Engineer: The target is a DUF2188 domain-containing protein from the Azotobacter group: MAKTEEYDMAIWSITFNKDGNTVKMVTESAAKPSVEEASRKVLELARREGFERRDNGGGNGAKEPALQLFERYGITLSGILKTG

The starting binder is an antibody Fv: VH: EVQLVESGGGLVQPGGSLKLSCAASGFTFSKSIMNWVRQAPGKGLEWVARIYSKSNDYDTYYADSVKDRFTISRDDSKNTAYLQMNNLKTEDTAVYYCARFPQIGEGDSSYWGQGTLVTVSS VL: QTVVTQEPSLTVSPGGTVTLTCGSSTGDVGSDNFANWVQQKPGQAPRGLIGSTINRVSGTPARFSGSLLGGKAALTLSGVQPEDEAEYYCLLQGEDVGVFGGGTKLTVL

Where do they meet?

Analyst: On the target's helix from Lys41 to Glu49, the loop after it, and a strand around Val26. Heavy Ile104 rests against target Val23, Leu45, Glu49 and Phe51, while light Thr53, Ile54 and Leu68 cover Val26. Binder residues are labelled heavy or light, and numbering is sequential along each chain. All structures and outcomes here are computed, and only experiments could confirm them.

Engineer: What does the first round, light S31G, do?

Analyst: It is predicted to be neutral, so the starting design stays. Light Ser31 has a backbone hydrogen bond to target Lys41, whereas glycine only grazes that area, and light Asp28 loses contact with target Glu28. Neither contact seems to matter much.

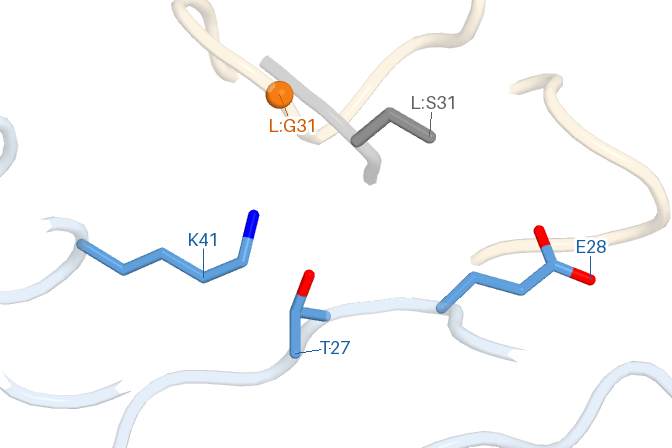
Light S31G near target Thr27, Glu28 and Lys41, with the old side chain gray, the new one orange and target residues blue. These views use one predicted model apiece and draw its polar contacts as dashes; the description keeps to bonds found in a majority of the models.

Engineer: And light F34Y with light I54L?

Analyst: Predicted affinity is about the same, and neither is kept. Light residue 34 stays against target Arg48 and exchanges packing on Glu49 for a hydrogen bond. Light Leu54 keeps target Val26 but loses Lys24, and other strand contacts disappear. The gain and losses may cancel.

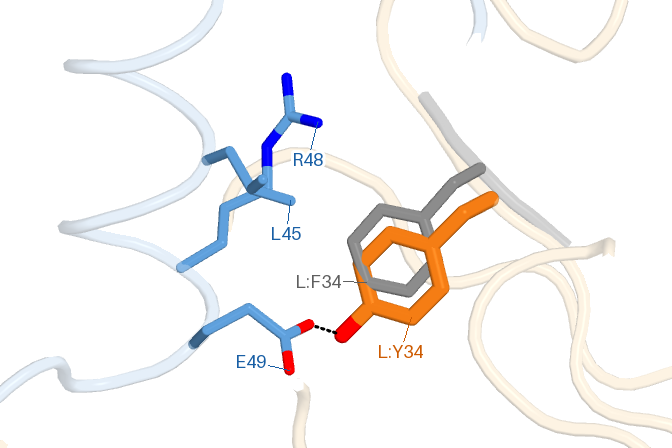
Light F34Y with target Leu45, Arg48 and Glu49.

Engineer: What about heavy I104K, heavy G105I and light G94Y?

Analyst: The predicted effect is strongly negative. No reliable bound structure emerges, so the new contacts are unknown. Lysine may be a poor match for the largely hydrophobic patch under heavy Ile104, but replacing two glycines with bulky residues could also distort the loops.

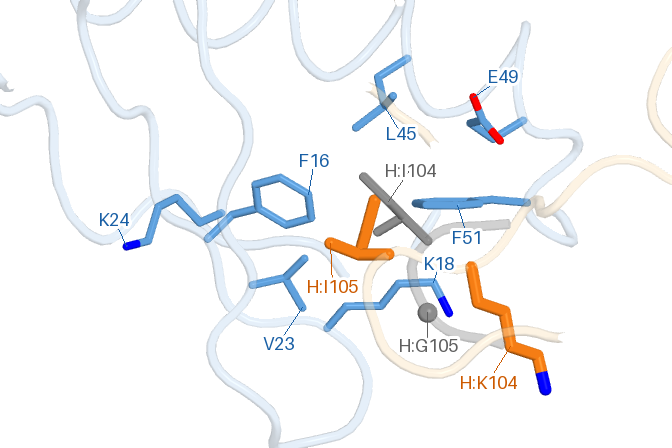
Heavy I104K and G105I near target Lys18, Val23, Leu45, Glu49 and Phe51.

Engineer: How do heavy N56M and I104V fare?

Analyst: Predicted affinity is far lower. Before the change, heavy Asn56 lies against target Gly50 and heavy Ile104 fills its patch; afterwards, the binder's placement is uncertain. Valine might underfill the patch, but either mutation could be responsible.

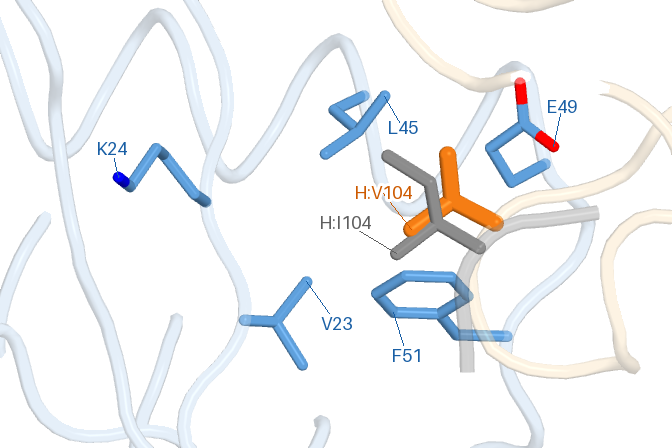
Heavy I104V with target Val23, Leu45, Glu49 and Phe51.

Engineer: What happens with light E95D?

Analyst: It is predicted to be beneficial and gives the best design so far. The glutamate only brushes target Arg48. Light Asp95 forms a backbone hydrogen bond to target Arg47, and neighbouring light Asp96 gains a salt bridge to that arginine. With the charge unchanged, the shorter side chain probably lets this acidic loop settle against it.

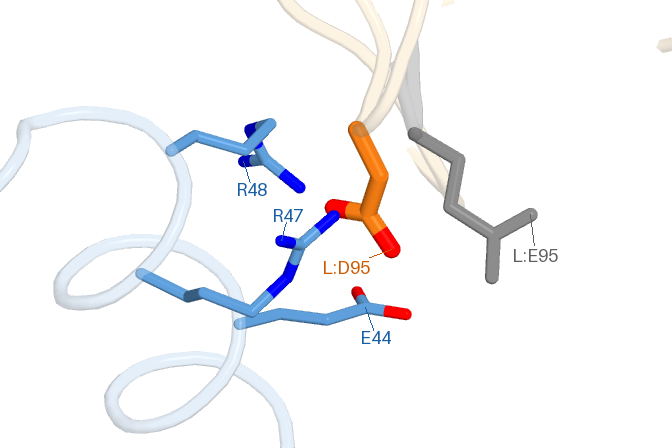
Light E95D beside target Glu44, Arg47 and Arg48.

Engineer: On that background, what do heavy N56R and light S31G do?

Analyst: The pair is inferior by the score and is dropped. Heavy Arg56 hydrogen-bonds to the backbone of target Arg47 instead of Phe51, bringing two positive charges close together. Light Gly31 has no lasting contact, and light Ser52 loses its bond to target Glu49. Since S31G alone is neutral in the starting design, charge repulsion is the likelier cause.

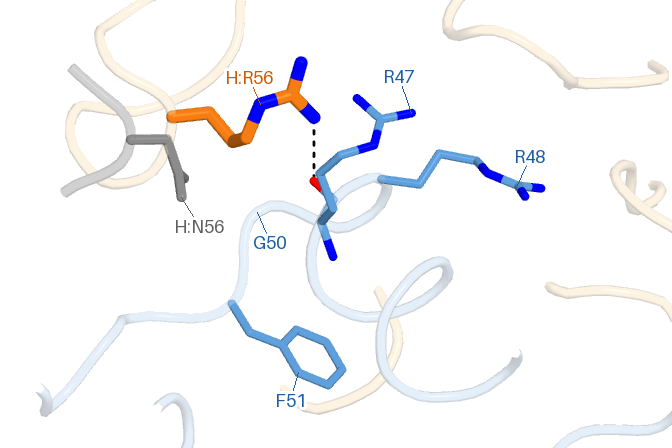
Heavy N56R near target Arg47, Gly50 and Phe51.

Engineer: And heavy N56Y alone?

Analyst: Predicted affinity is higher, and the mutation is carried forward. Tyrosine preserves the asparagine's contact with target Gly50 and its hydrogen bond to the Phe51 backbone. It adds packing on target Arg47 and Arg53 and a hydrogen bond to Tyr73. An uncharged ring can lie along arginines without repulsion, which probably outweighs the bond heavy Tyr52 loses to the target's Arg48 backbone.

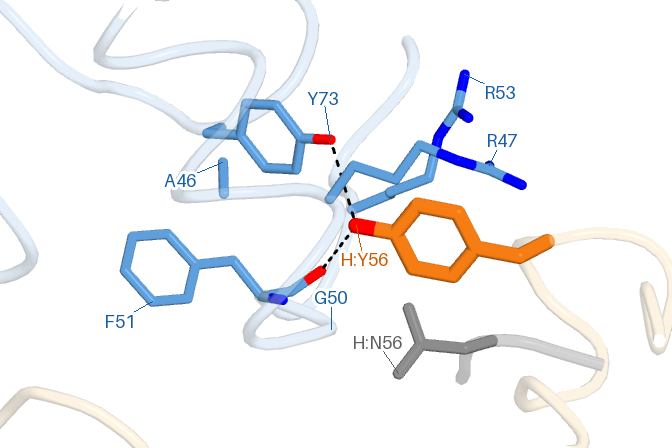
Heavy N56Y among target Arg47, Gly50, Phe51, Arg53 and Tyr73.

Engineer: The next round combines heavy G105L, light D32V and light N55Y. What is the result?

Analyst: The predicted effect is positive, and all three join the best design so far. Heavy Leu105 reaches target Lys18, Asn21, Val23 and Phe51, where glycine has no stable contact. Light Val32 gives up a backbone bond to target Arg48 but removes a negative charge near Glu44. Light Tyr55 newly rests on target Lys24 and bonds to its backbone. Added packing and reduced repulsion could both help, though no mutation is isolated.

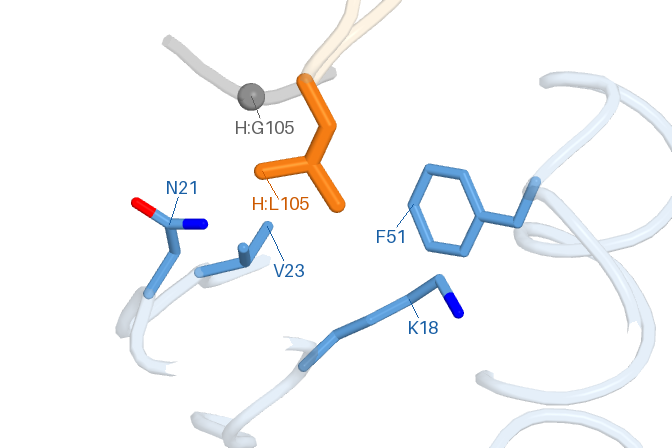
Heavy G105L with target Lys18, Asn21, Val23 and Phe51.

Engineer: What about heavy S55H and Q103Y?

Analyst: They are predicted to be strongly deleterious. Heavy His55 gains contact with target Glu52, but heavy Tyr103 merely leans on target Glu49, where glutamine hydrogen-bonds to the backbone. Heavy Leu105 also loses target Lys18 and Asn21, and heavy Tyr52 its bond to target Arg47. The larger rings may displace well-seated loops.

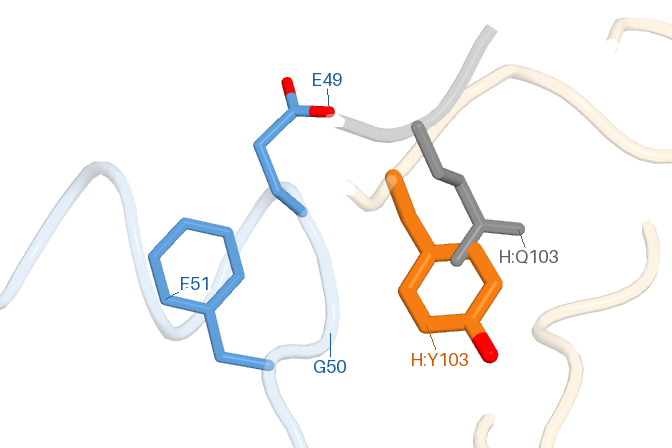
Heavy Q103Y beside target Glu49, Gly50 and Phe51.

Engineer: And heavy G107D with heavy D108L?

Analyst: This design is superior by the score, so both are kept. Neither position contacts the target consistently, before or after, and heavy Ile104 loses its contact with target Val23. The contacts don't explain the gain.

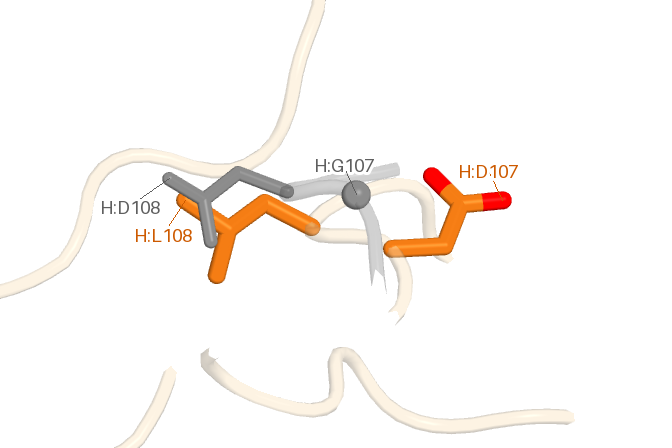
Heavy G107D and D108L, with no target residue near enough to be drawn.

Engineer: How do heavy I104F and light T53A compare with that?

Analyst: Predicted affinity is lower, and neither is retained. Heavy Phe104 keeps the isoleucine's contacts and adds target Val23, but heavy Tyr56 loses target Phe51 and heavy Leu105 loses target Asn21. Light Ala53 scarcely reaches target Val26, which threonine covers. The cost could come from crowding by the ring, thinner strand coverage, or both.

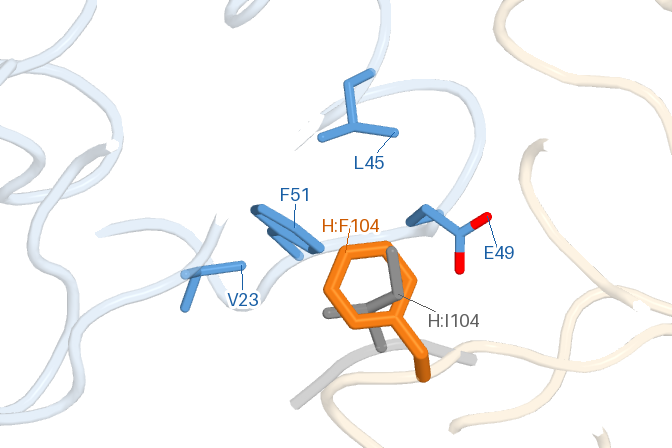
Heavy I104F with target Val23, Leu45, Glu49 and Phe51.

Engineer: What follows from heavy I33Q, heavy I104M and light I54F?

Analyst: A large negative predicted effect. Heavy Gln33 turns marginal contact into hydrogen bonds with the backbone of target Arg47 and Arg48, and heavy Met104 keeps the isoleucine's partners. However, light Phe54 loses target Lys24, and heavy Tyr52 and Ser55 lose their bonds to target Arg47 and Arg53. The new bonds may come at the expense of existing ones, though the contacts hardly account for so large a drop.

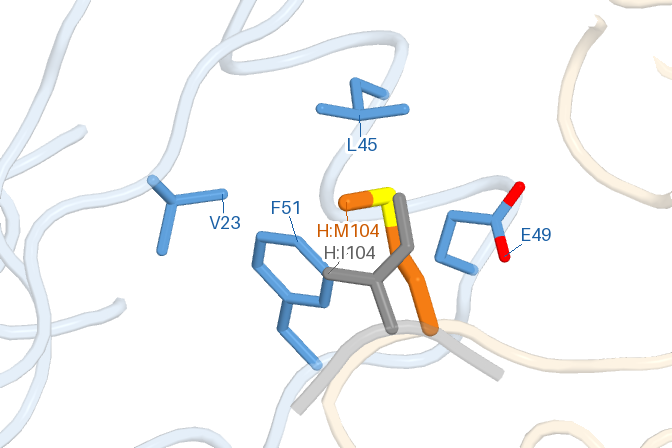
Heavy I104M near target Val23, Leu45, Glu49 and Phe51.

Engineer: What about heavy Y52E, heavy Y56V and light F34E?

Analyst: That design is far inferior by the score. Heavy Glu52 lacks the tyrosine's bond to the target's Arg47 backbone, and heavy Val56 only skims the loop that tyrosine grips. Light Glu34 forms a salt bridge with target Arg48 but abandons Met25, Glu44 and Leu45. A charge pair apparently cannot make up for the missing aromatic side chains.

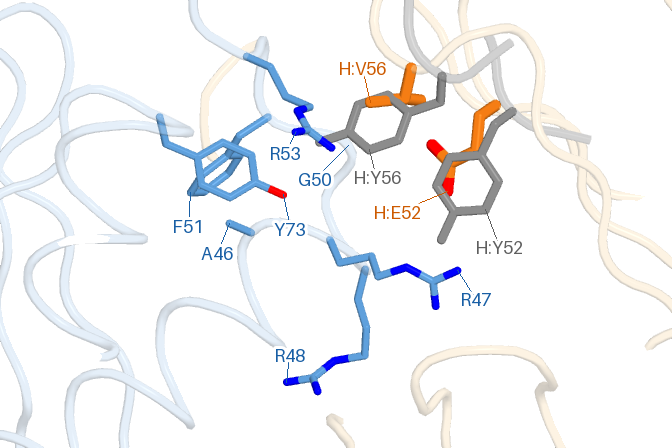
Heavy Y56V and Y52E near target Arg47, Arg48, Gly50, Phe51 and Tyr73.

Engineer: And heavy Y56L with light G30N and F34E?

Analyst: The combination is predicted to be deleterious and is set aside. Heavy Leu56 still touches target Gly50 and Arg53, but lacks the tyrosine's hydrogen bonds and wider reach. Light Glu34 retains only target Arg48. Light Asn30 adds bonds to target Thr27 and Glu28, seemingly too little to offset the lost rings.

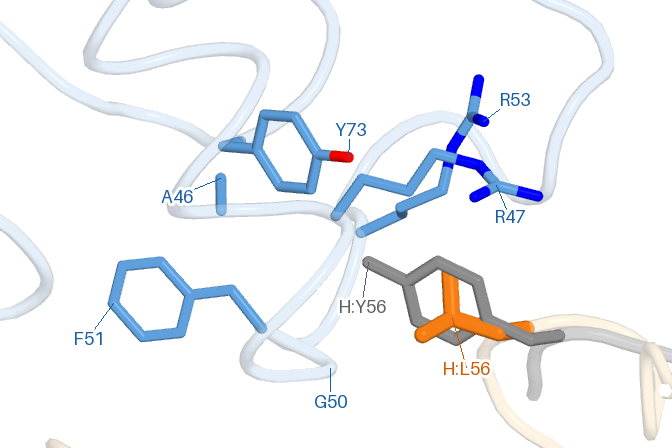
Heavy Y56L with target Arg47, Gly50, Phe51, Arg53 and Tyr73.

Engineer: What does light G94Q do?

Analyst: Its predicted effect is neutral, leaving the best design so far unchanged. The glycine just brushes target Arg48, and glutamine finds no lasting partner. Target Arg47 gains a salt bridge with light Asp96 and loses its bond with heavy Tyr52, possibly an even trade.

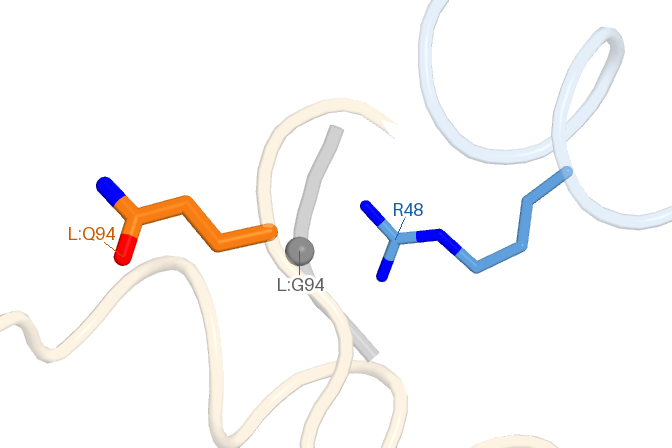
Light G94Q near target Arg48.

Engineer: And light F34Y with light I54K?

Analyst: Predicted affinity is lower, so both are dropped. Light Tyr34 gains hydrogen bonds to target Glu44 and the Lys41 backbone. Light Lys54 loses target Val26 and touches only Lys24, another positive residue. F34Y is part of a neutral pair in an earlier round, which points tentatively to the lysine.

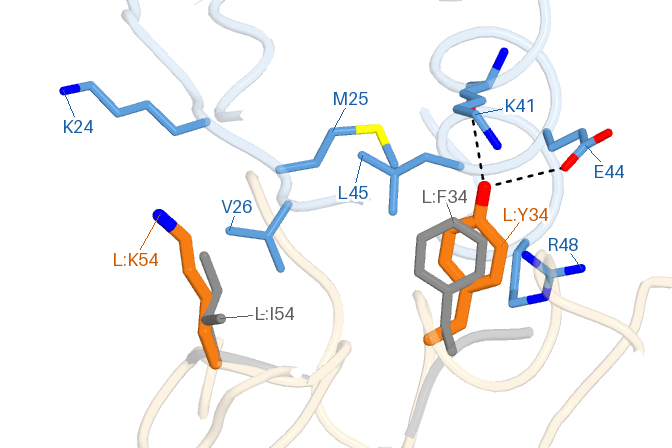
Light F34Y and I54K with target Lys24, Val26, Lys41, Glu44 and Arg48.

Engineer: Which design is best overall?

Analyst: The one carrying heavy N56Y, G105L, G107D and D108L with light D32V, N55Y and E95D. Its predicted affinity is far higher than the start's, and its interface is modelled with confidence.

Its sequence is: VH: EVQLVESGGGLVQPGGSLKLSCAASGFTFSKSIMNWVRQAPGKGLEWVARIYSKSYDYDTYYADSVKDRFTISRDDSKNTAYLQMNNLKTEDTAVYYCARFPQILEDLSSYWGQGTLVTVSS VL: QTVVTQEPSLTVSPGGTVTLTCGSSTGDVGSVNFANWVQQKPGQAPRGLIGSTIYRVSGTPARFSGSLLGGKAALTLSGVQPEDEAEYYCLLQGDDVGVFGGGTKLTVL

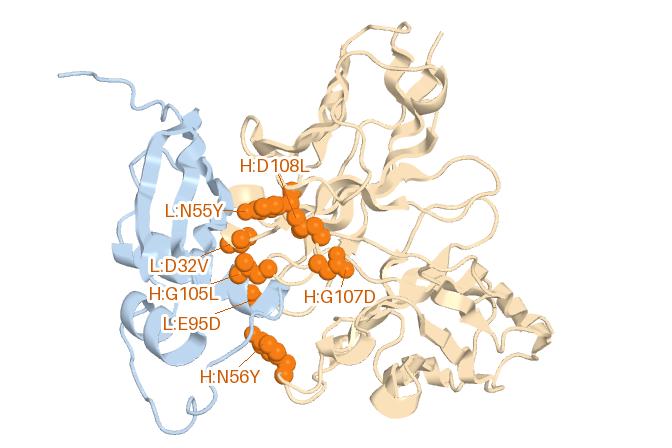
The final complex, with the target pale blue, the binder pale orange and side chains that differ from the start as orange spheres.

Engineer: So what does this target want from a binder?

Analyst: The predictions favor tyrosine at heavy 56, spanning target Arg47 and Arg53 and bonding to Phe51 and Tyr73, and aspartate at light 95, which ends up salt-bridged to target Arg47. Each is supported by a single-mutation round.

The other preferences are inferred from combined mutations. They favor isoleucine at heavy 104 and leucine at heavy 105 over target Val23, Leu45 and Phe51, an aromatic ring at light 34 against the helix, and light Thr53, Ile54 and Tyr55 along target Lys24 and Val26. They also favor keeping heavy Tyr52 and Gln103, which bond to the target's backbone.

The predictions argue against positive charges at heavy 56, heavy 104 or light 54, against replacing the interface's aromatic rings with smaller or acidic side chains, and against adding hydrogen bonds at the cost of established packing.